# Side-chain swaps in a minibinder against a Rhodobacterales DUF3291 protein

The site addressed on this DUF3291 domain-containing protein from Rhodobacterales posed a problem of mixed chemistry. Its largely helical surface placed valine, leucine and phenylalanine among lysines and arginines, so a binder had to cover nonpolar patches while accommodating positive charges close by.

Target sequence: MSIAVHTYGLLKAPHGEPEVQAFVDGIATVYAVAERSKGYVWRFSDYETLAPVPVPAARTLSIWDDLDSLRHFVWDTLHGKFYARKSEWFHEPNEPMMVLWNTDPAARPTMEEAYEKLEFLRANGPSPAAFDWQTAEKYTQ

Starting 63-residue minibinder: MKSWEELAEENFEKVNEFLDFKTLDGKKYYKELSREEQKKELYEYLKTEEGRRVFLMALKFFQ

This is the structural model for those sequences.
């Protein structure tokens, strides 16, 4: 089984505004890092066809071979430095804003399916169906 | 003015900590390489626009 990750960040300002410009300027480079990372399988990239949401948001979705590969990308590459600045660009969350789940490596989930996983995590807490960083070791297959 | 290679040499120790990616020939990952092999791989990567963007981002966040 592979692992999927979805993040749903609430931006402090719309795309194009100065407050979030450093995030916007860096994201393509971070995607390039992900695509060359060990264990990378796939990422959602059809943003031009993605239905907008009523608030400024940044949404990502990707699939990785295993938890170790994903954690290495998230924490031990340039993504980790990018992530350390998230409070400059994103509102502090009052609920989970990311979710993990076990998936077939050939799966190509939609952003809507990923959001359903996030809602499941919010409603039920961590479980075999949807989990978080703190419980990932317990639930990854 | 400084070359990309000179910038990489001056900043290698710190920037290198955050680099781990598939080598350009696709056969290995950067962290599997010796330190000397890593320098060579980084200098080849810097010949690409992607490599320069990655390096500049690393340099910016490290400063």

Every structure described here, and every gain, loss or tie, was a computational estimate, not a measurement. Each round applied one or more swaps to the running best, initially the starting design, and was judged against it. Swapped residues always belonged to the binder.

## Round 1: Glu17→Lys/Leu24→Glu

Glu17, in helix 1, only grazed the target's Asp76, and loop residue Leu24 only grazed the target's Arg36. The variant was level with the starting design by the score and was not kept. Lys17 made no lasting contact and Glu24 remained marginal, so neither potential charge pair formed. Elsewhere, binder Phe62 met target Lys81, and binder Glu50 lost its salt bridge to target Arg36.

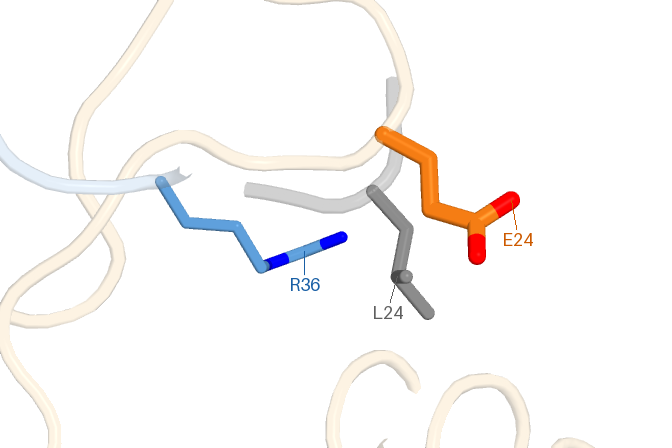
Leu24→Glu near target Arg36, with the old side chain gray, the new one orange and target residues blue, as in all close-ups. Only one of the repeated predictions is pictured each time, with dashes for its possible hydrogen bonds; the discussion ignores those that don't recur across predictions.

## Round 2: Val54→Ala

Val54, in helix 3, rested against the target's Thr29 and Val33. The alanine variant underperformed in silico and was dropped. It could not be placed reliably on the target, but removing two methyl groups plausibly left this patch underfilled.

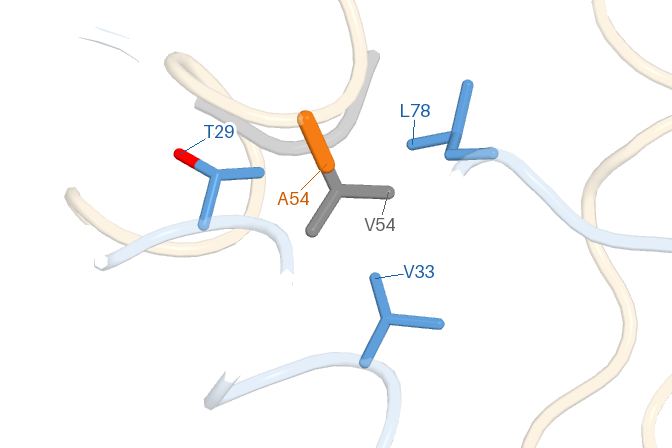
Val54→Ala with target Thr29, Val33 and Leu78.

## Round 3: Lys22→Met

Lys22, in a loop, hydrogen-bonded through its backbone to the target's Arg36. Methionine made no appreciable difference to the score, and lysine stayed. The variant's binding mode was uncertain, although a tie was consistent with a position that contributed mainly backbone atoms.

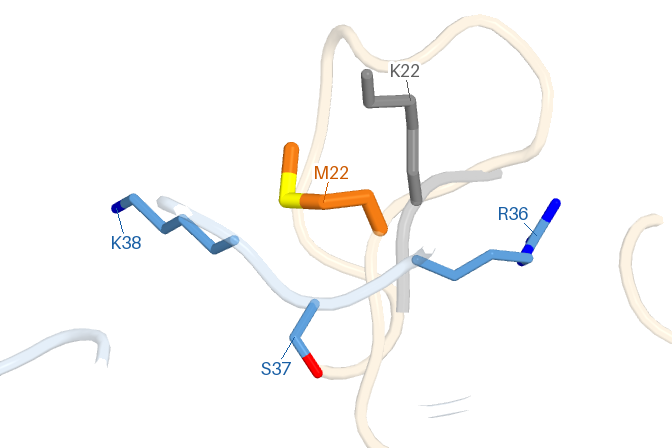
Lys22→Met with target Arg36, Ser37 and Lys38.

## Round 4: Phe61→Met

Phe61, in helix 3, lay against the target's Lys81, Phe82 and Arg85. The methionine variant matched the running best in silico without displacing it. No dependable complex emerged, so the tie only hinted that an aromatic ring was dispensable here.

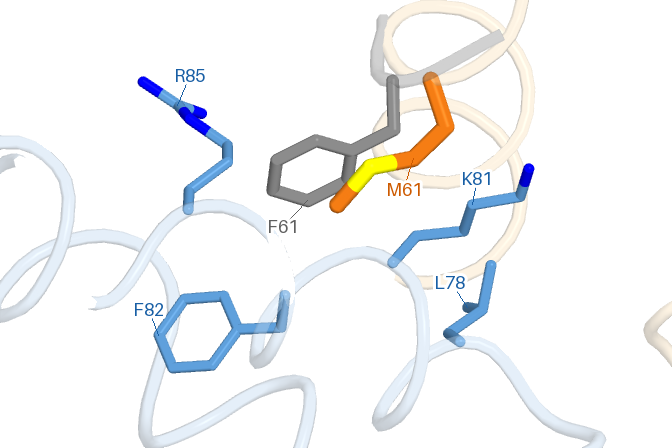
Phe61→Met with target Leu78, Lys81, Phe82 and Arg85.

## Round 5: Phe18→Leu

Phe18, in helix 1, contacted the target's Leu78 and Lys81. Leucine was superior by the score and entered the running best. It retained both contacts, reached target Thr77 and gained a backbone-to-backbone hydrogen bond with Leu78. The smaller, still hydrophobic side chain probably let the two main chains approach more closely.

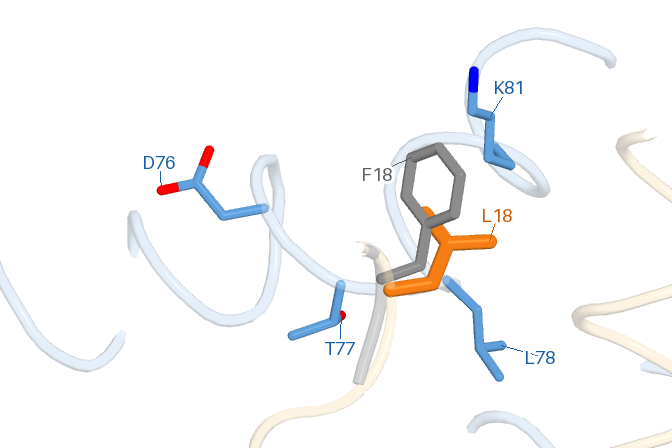
Phe18→Leu with target Asp76, Thr77, Leu78 and Lys81.

## Round 6: Phe61→Leu

In the new running best, Phe61 of helix 3 touched only the target's Lys81. The leucine variant outperformed it in silico by a wide margin and was carried forward. Leu61 nestled against target Leu78 and Phe82 as well as Lys81. A compact, branched side chain apparently suited this hollow better than a flat ring, a benefit that flexible methionine had not shown in the starting design.

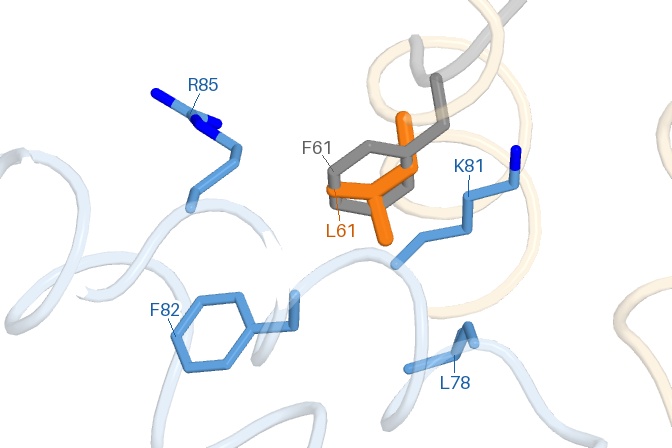
Phe61→Leu with target Leu78, Lys81, Phe82 and Arg85.

## Round 7: Asp20→His/Arg53→Leu

Loop residue Asp20 lay against the target's His72 and hydrogen-bonded to it, while Arg53, in helix 3, just brushed the target's Thr29. The pair was far inferior by the score and was discarded. The variant had no trustworthy pose. Removing a carboxylate well suited to accepting a hydrogen bond from histidine was a plausible cause, but the swaps were not tested separately.

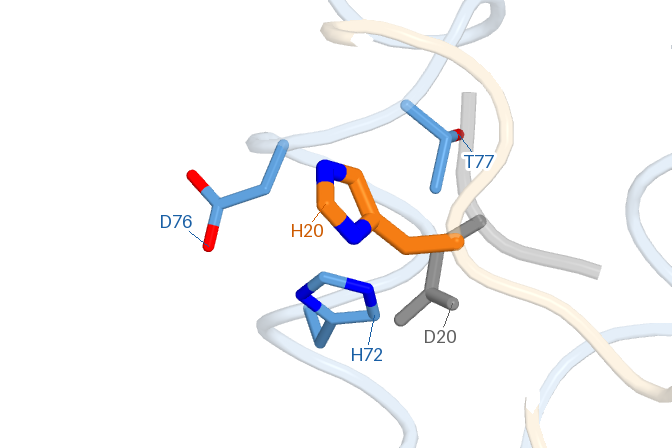
Asp20→His with target His72, Asp76 and Thr77.

## Round 8: Leu18→Asn

Leu18 contacted the target's Thr77, Leu78 and Lys81 and made the backbone hydrogen bond to Leu78. With asparagine, the design underperformed heavily in silico, so leucine remained. The hydrogen bond survived but the packing disappeared, suggesting that a polar amide of similar size could not replace leucine's nonpolar surface. Binder Phe62 also met target Lys81, and the salt bridge from binder Glu50 was lost, although both shifts had accompanied the tie in round 1.

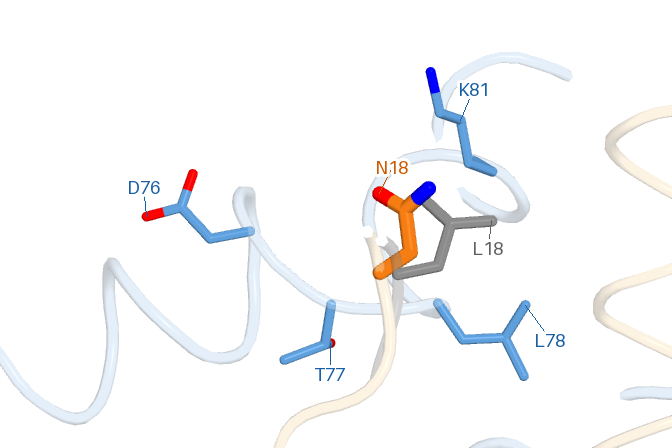
Leu18→Asn with target Asp76, Thr77, Leu78 and Lys81.

## Round 9: Glu17→Pro/Tyr29→Phe/Met57→Leu

Glu17, in helix 1, skimmed the target's Asp76, and loop residue Tyr29 leaned on the target's Lys38. Met57, in helix 3, spanned target Gly26, Thr29, Val30, Leu78 and Phe82. Together the swaps outperformed the running best in silico, and all three were adopted.

Pro17 remained peripheral, Phe29 contacted target Ser37 as well as Lys38, and Leu57 kept only target Gly26 and Thr29. Better seating of the ring, or relief of repulsion between binder Glu17 and target Asp76, might have helped, but no single swap could be credited.

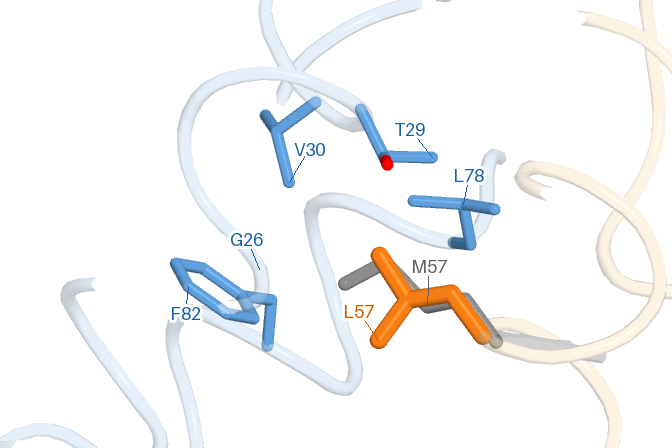
Met57→Leu with target Gly26, Thr29, Val30, Leu78 and Phe82.

## Round 10: Phe29→Lys/Glu50→Gly

Phe29 covered the target's Ser37 and Lys38, while Glu50, in helix 3, touched the target's Ala32 and formed the salt bridge with its Arg36. The variant proved markedly inferior by the score and was set aside. Its placement was unresolved. Either swap could have been responsible: lysine brought positive charge toward target Lys38, and glycine removed a carboxylate while probably loosening the helix.

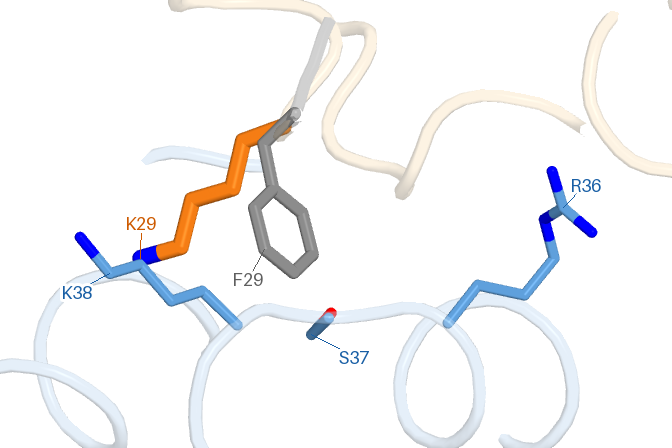
Phe29→Lys, with the variant laid onto the earlier design's pose, beside target Arg36, Ser37 and Lys38.

## Round 11: Leu18→Asn

This swap recurred in the updated running best, where Leu18 contacted the target's Leu78 and Lys81 and retained its backbone hydrogen bond. Asparagine again underperformed severely in silico and was rejected. Only the hydrogen bond remained at this position, and new contacts from binder Leu57 to target Leu78 and from binder Phe62 to target Lys81 did not compensate. The repeat strengthened the inference that nonpolar packing mattered here.

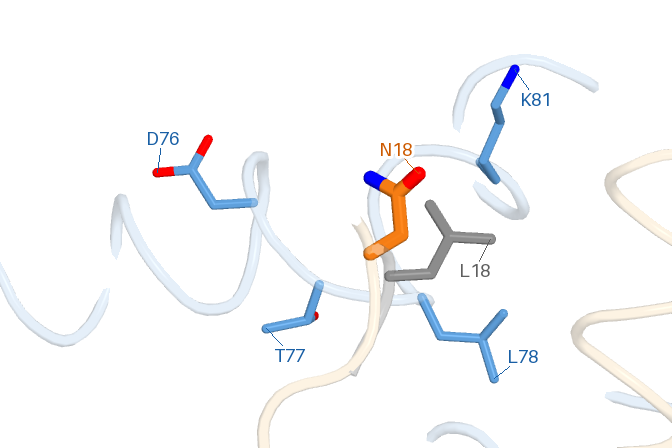
Leu18→Asn in the updated design, with target Asp76, Thr77, Leu78 and Lys81.

## Round 12: Phe29→Met

The ring of loop residue Phe29 lay across the target's Ser37 and Lys38. By the score, methionine was inferior, and phenylalanine was retained. Met29 still touched Lys38 but no longer reached Ser37. A broad, rigid ring probably covered this target loop better than a narrow, flexible chain.

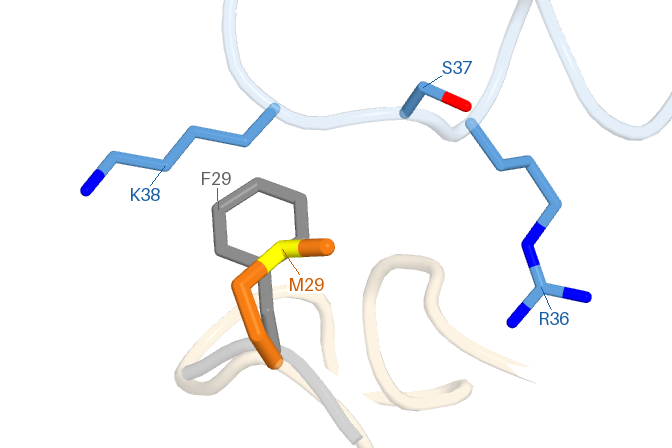
Phe29→Met with target Arg36, Ser37 and Lys38.

## Round 13: Glu32→Tyr

Glu32, in a binder loop, had no persistent contact with the target. The tyrosine variant greatly underperformed in silico and was not pursued. Tyr32 merely grazed target Lys38, which did not explain so large a decline. Effects on the loop's shape or the binder's charge were possible.

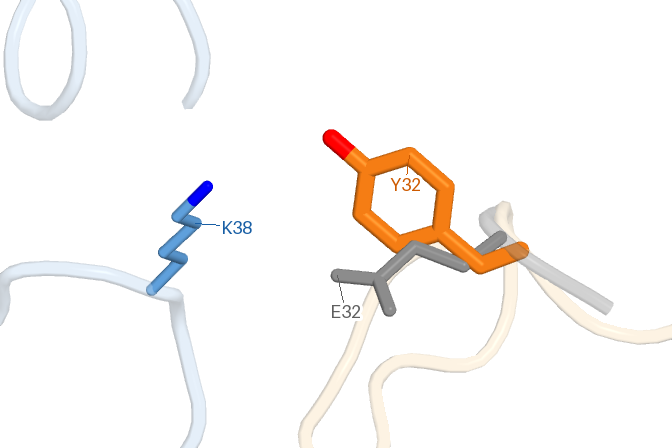
Glu32→Tyr with target Lys38.

## Round 14: Leu57→Thr

Leu57, in helix 3, sat against the target's Gly26 and Thr29. Threonine was much inferior by the score, leaving the running best unchanged. Thr57 hydrogen-bonded to target Thr29 and packed against it and Phe82, but left Gly26. Binder Leu18 also lost its backbone hydrogen bond, binder Phe29 left target Ser37, and binder Val54 left target Val33. The short, polar side chain seemed to shift the whole interface, at a cost that the new hydrogen bond could not repay.

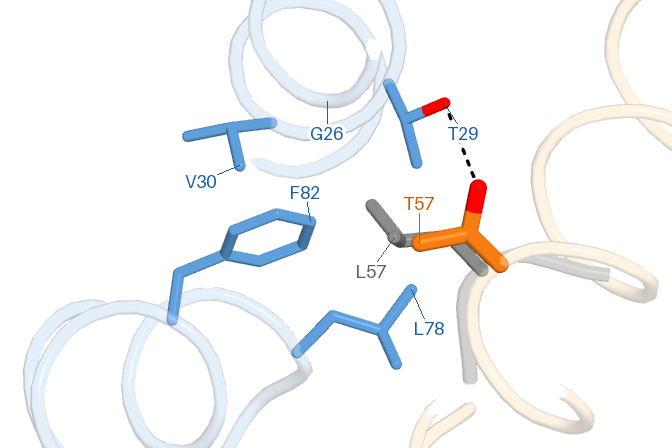
Leu57→Thr with target Gly26, Thr29, Val30, Leu78 and Phe82.

## Round 15: Leu18→Phe

This swap restored the starting residue where Leu18 contacted the target's Leu78 and Lys81 and bonded to the Leu78 backbone. In silico, the reversion underperformed by a large margin and was dropped. Phe18 touched target Thr77 and Lys81 but lost both interactions with Leu78. Binder Phe29 slipped off target Ser37, while binder Phe62 met target Lys81. As round 5 had suggested, the ring appeared too bulky for a close fit.

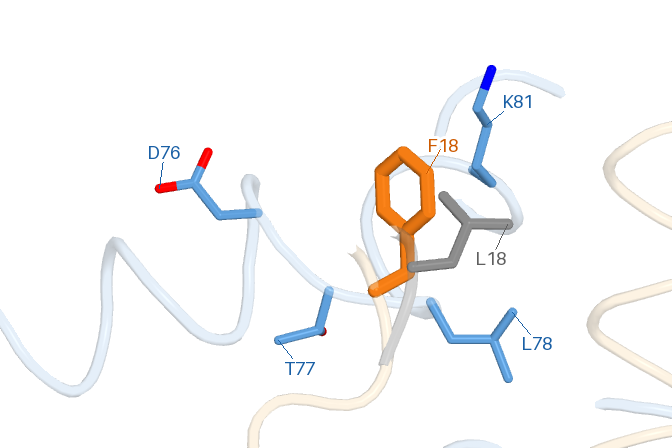
Leu18→Phe with target Asp76, Thr77, Leu78 and Lys81.

## Round 16: Leu18→Tyr/Val54→Ile

Leu18 held the same contacts with the target's Leu78 and Lys81, and Val54, in helix 3, rested on the target's Thr29 and Val33. The combination was inferior by the score, and neither swap was kept.

Ile54 preserved valine's contacts. Tyr18 touched target Thr77 and Lys81 and kept the backbone hydrogen bond, so a ring did not always preclude that bond, but it stopped packing against Leu78. Binder Leu57 left target Gly26, and binder Leu61 left target Leu78. In exchange, binder Tyr45 hydrogen-bonded to target Arg36, and binder Ala58 and Phe62 reached target Leu78 and Lys81, respectively. Extra bulk at either position might have driven this rearrangement.

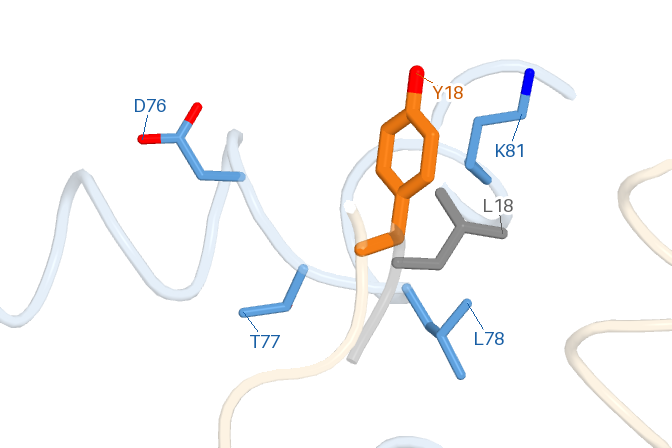
Leu18→Tyr with target Asp76, Thr77, Leu78 and Lys81.

## Round 17: Phe29→Val/Leu57→Glu/Leu61→Glu

Phe29 covered the target's Ser37 and Lys38. In helix 3, Leu57 contacted target Gly26 and Thr29, and Leu61 contacted target Leu78, Lys81 and Phe82. The variant sharply underperformed the running best in silico and was discarded. No credible arrangement on the target was obtained. Burying carboxylates against nonpolar surface was probably costly despite the basic residues nearby, although the lost ring could also have contributed.

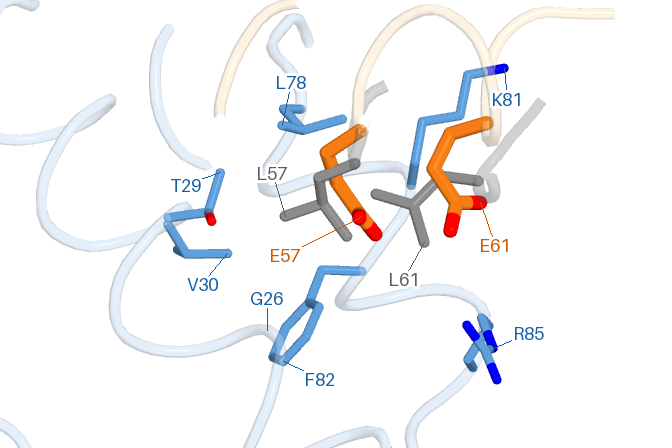
Leu61→Glu and Leu57→Glu with target Gly26, Thr29, Val30, Leu78, Lys81, Phe82 and Arg85.

## Round 18: Lys31→Ile

Loop residue Lys31 made only glancing contact with the target's Asp76. Isoleucine was far inferior by the score, so lysine stayed. Ile31 had no stable target contact, and binder Phe29 left target Ser37, although binder Leu18, Phe21 and Leu57 gained contacts with target Thr77, Val33 and Leu78, respectively. These shifts did not readily explain the decline, which might have reflected lost attraction to Asp76 or an altered loop.

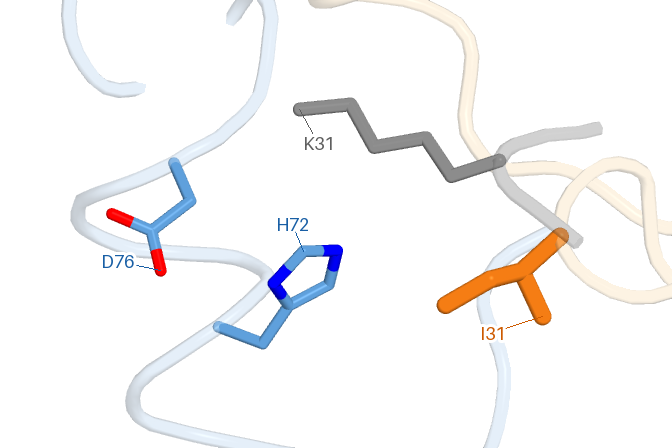
Lys31→Ile with target His72 and Asp76.

## Round 19: Lys28→Arg/Phe62→Ala

Neither Lys28, in a loop, nor Phe62, in helix 3, engaged the target consistently. The double swap outperformed the running best in silico and replaced it. Arg28 and Ala62 likewise made no lasting contact, so the interface offered no direct explanation. Removing a spare hydrophobic ring might have helped, but its effect could not be separated from that of the arginine.

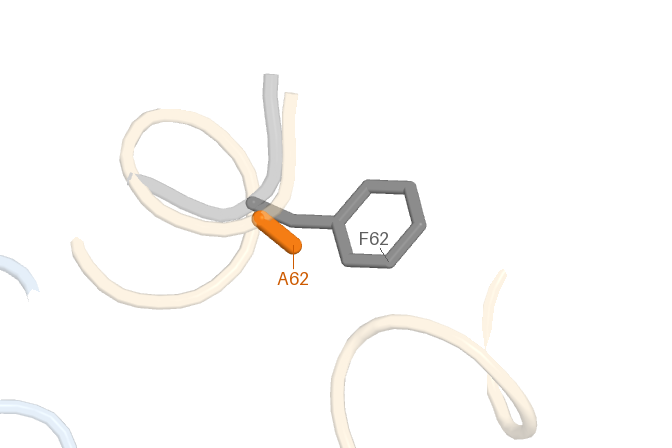
Phe62→Ala, with no target residue close enough to be drawn.

## The resulting design

The round 19 variant was the best overall, far superior to the start by the score, and its interface was predicted with confidence. It carried Glu17→Pro/Phe18→Leu/Lys28→Arg/Tyr29→Phe/Met57→Leu/Phe61→Leu/Phe62→Ala.

Final sequence: MKSWEELAEENFEKVNPLLDFKTLDGKRFYKELSREEQKKELYEYLKTEEGRRVFLLALKLAQ

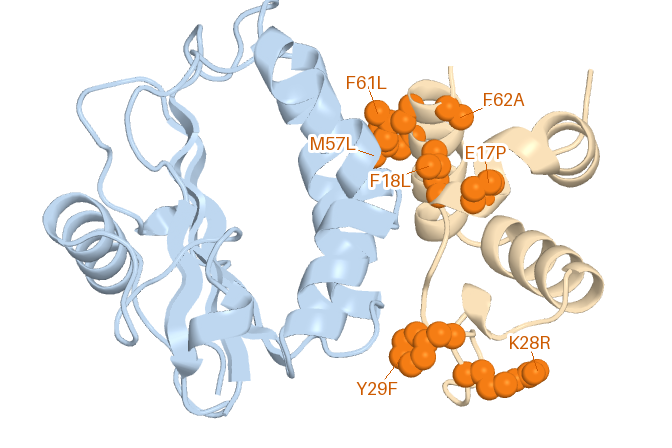
The whole final complex, with the target pale blue, the binder pale orange and side chains that differ from the start shown as orange spheres.

## What the predictions favored at this site

The clearest preference was for compact aliphatic side chains around the target's Leu78, Lys81 and Phe82. Leucine was favored over phenylalanine at binder positions 18 and 61, and at 18 it combined nonpolar packing with a backbone hydrogen bond. Along the target helix bearing Gly26, Thr29 and Val33, binder Val54 was preferred to alanine and Leu57 to threonine. Over target Ser37 and Lys38, a ring was favored, with binder Phe29 preferred to methionine.

Polar contacts completed the modelled interface, although their individual value was not established. Binder Asp20 hydrogen-bonded to target His72, while target Arg36 received a salt bridge from binder Glu50, backbone hydrogen bonds from Lys22 and packing from Phe21 and Tyr45. Binder Lys60 lay near the like-charged target Arg85, a possible liability that went untested.

The predictions argued against aromatic bulk at binder position 18, a smaller side chain at 54, and polar or charged replacements for the interface leucines. They also disfavored exchanging the binder's charged loop residues Lys31 and Glu32 for isoleucine and tyrosine, respectively, even though those positions made little or no contact with the target.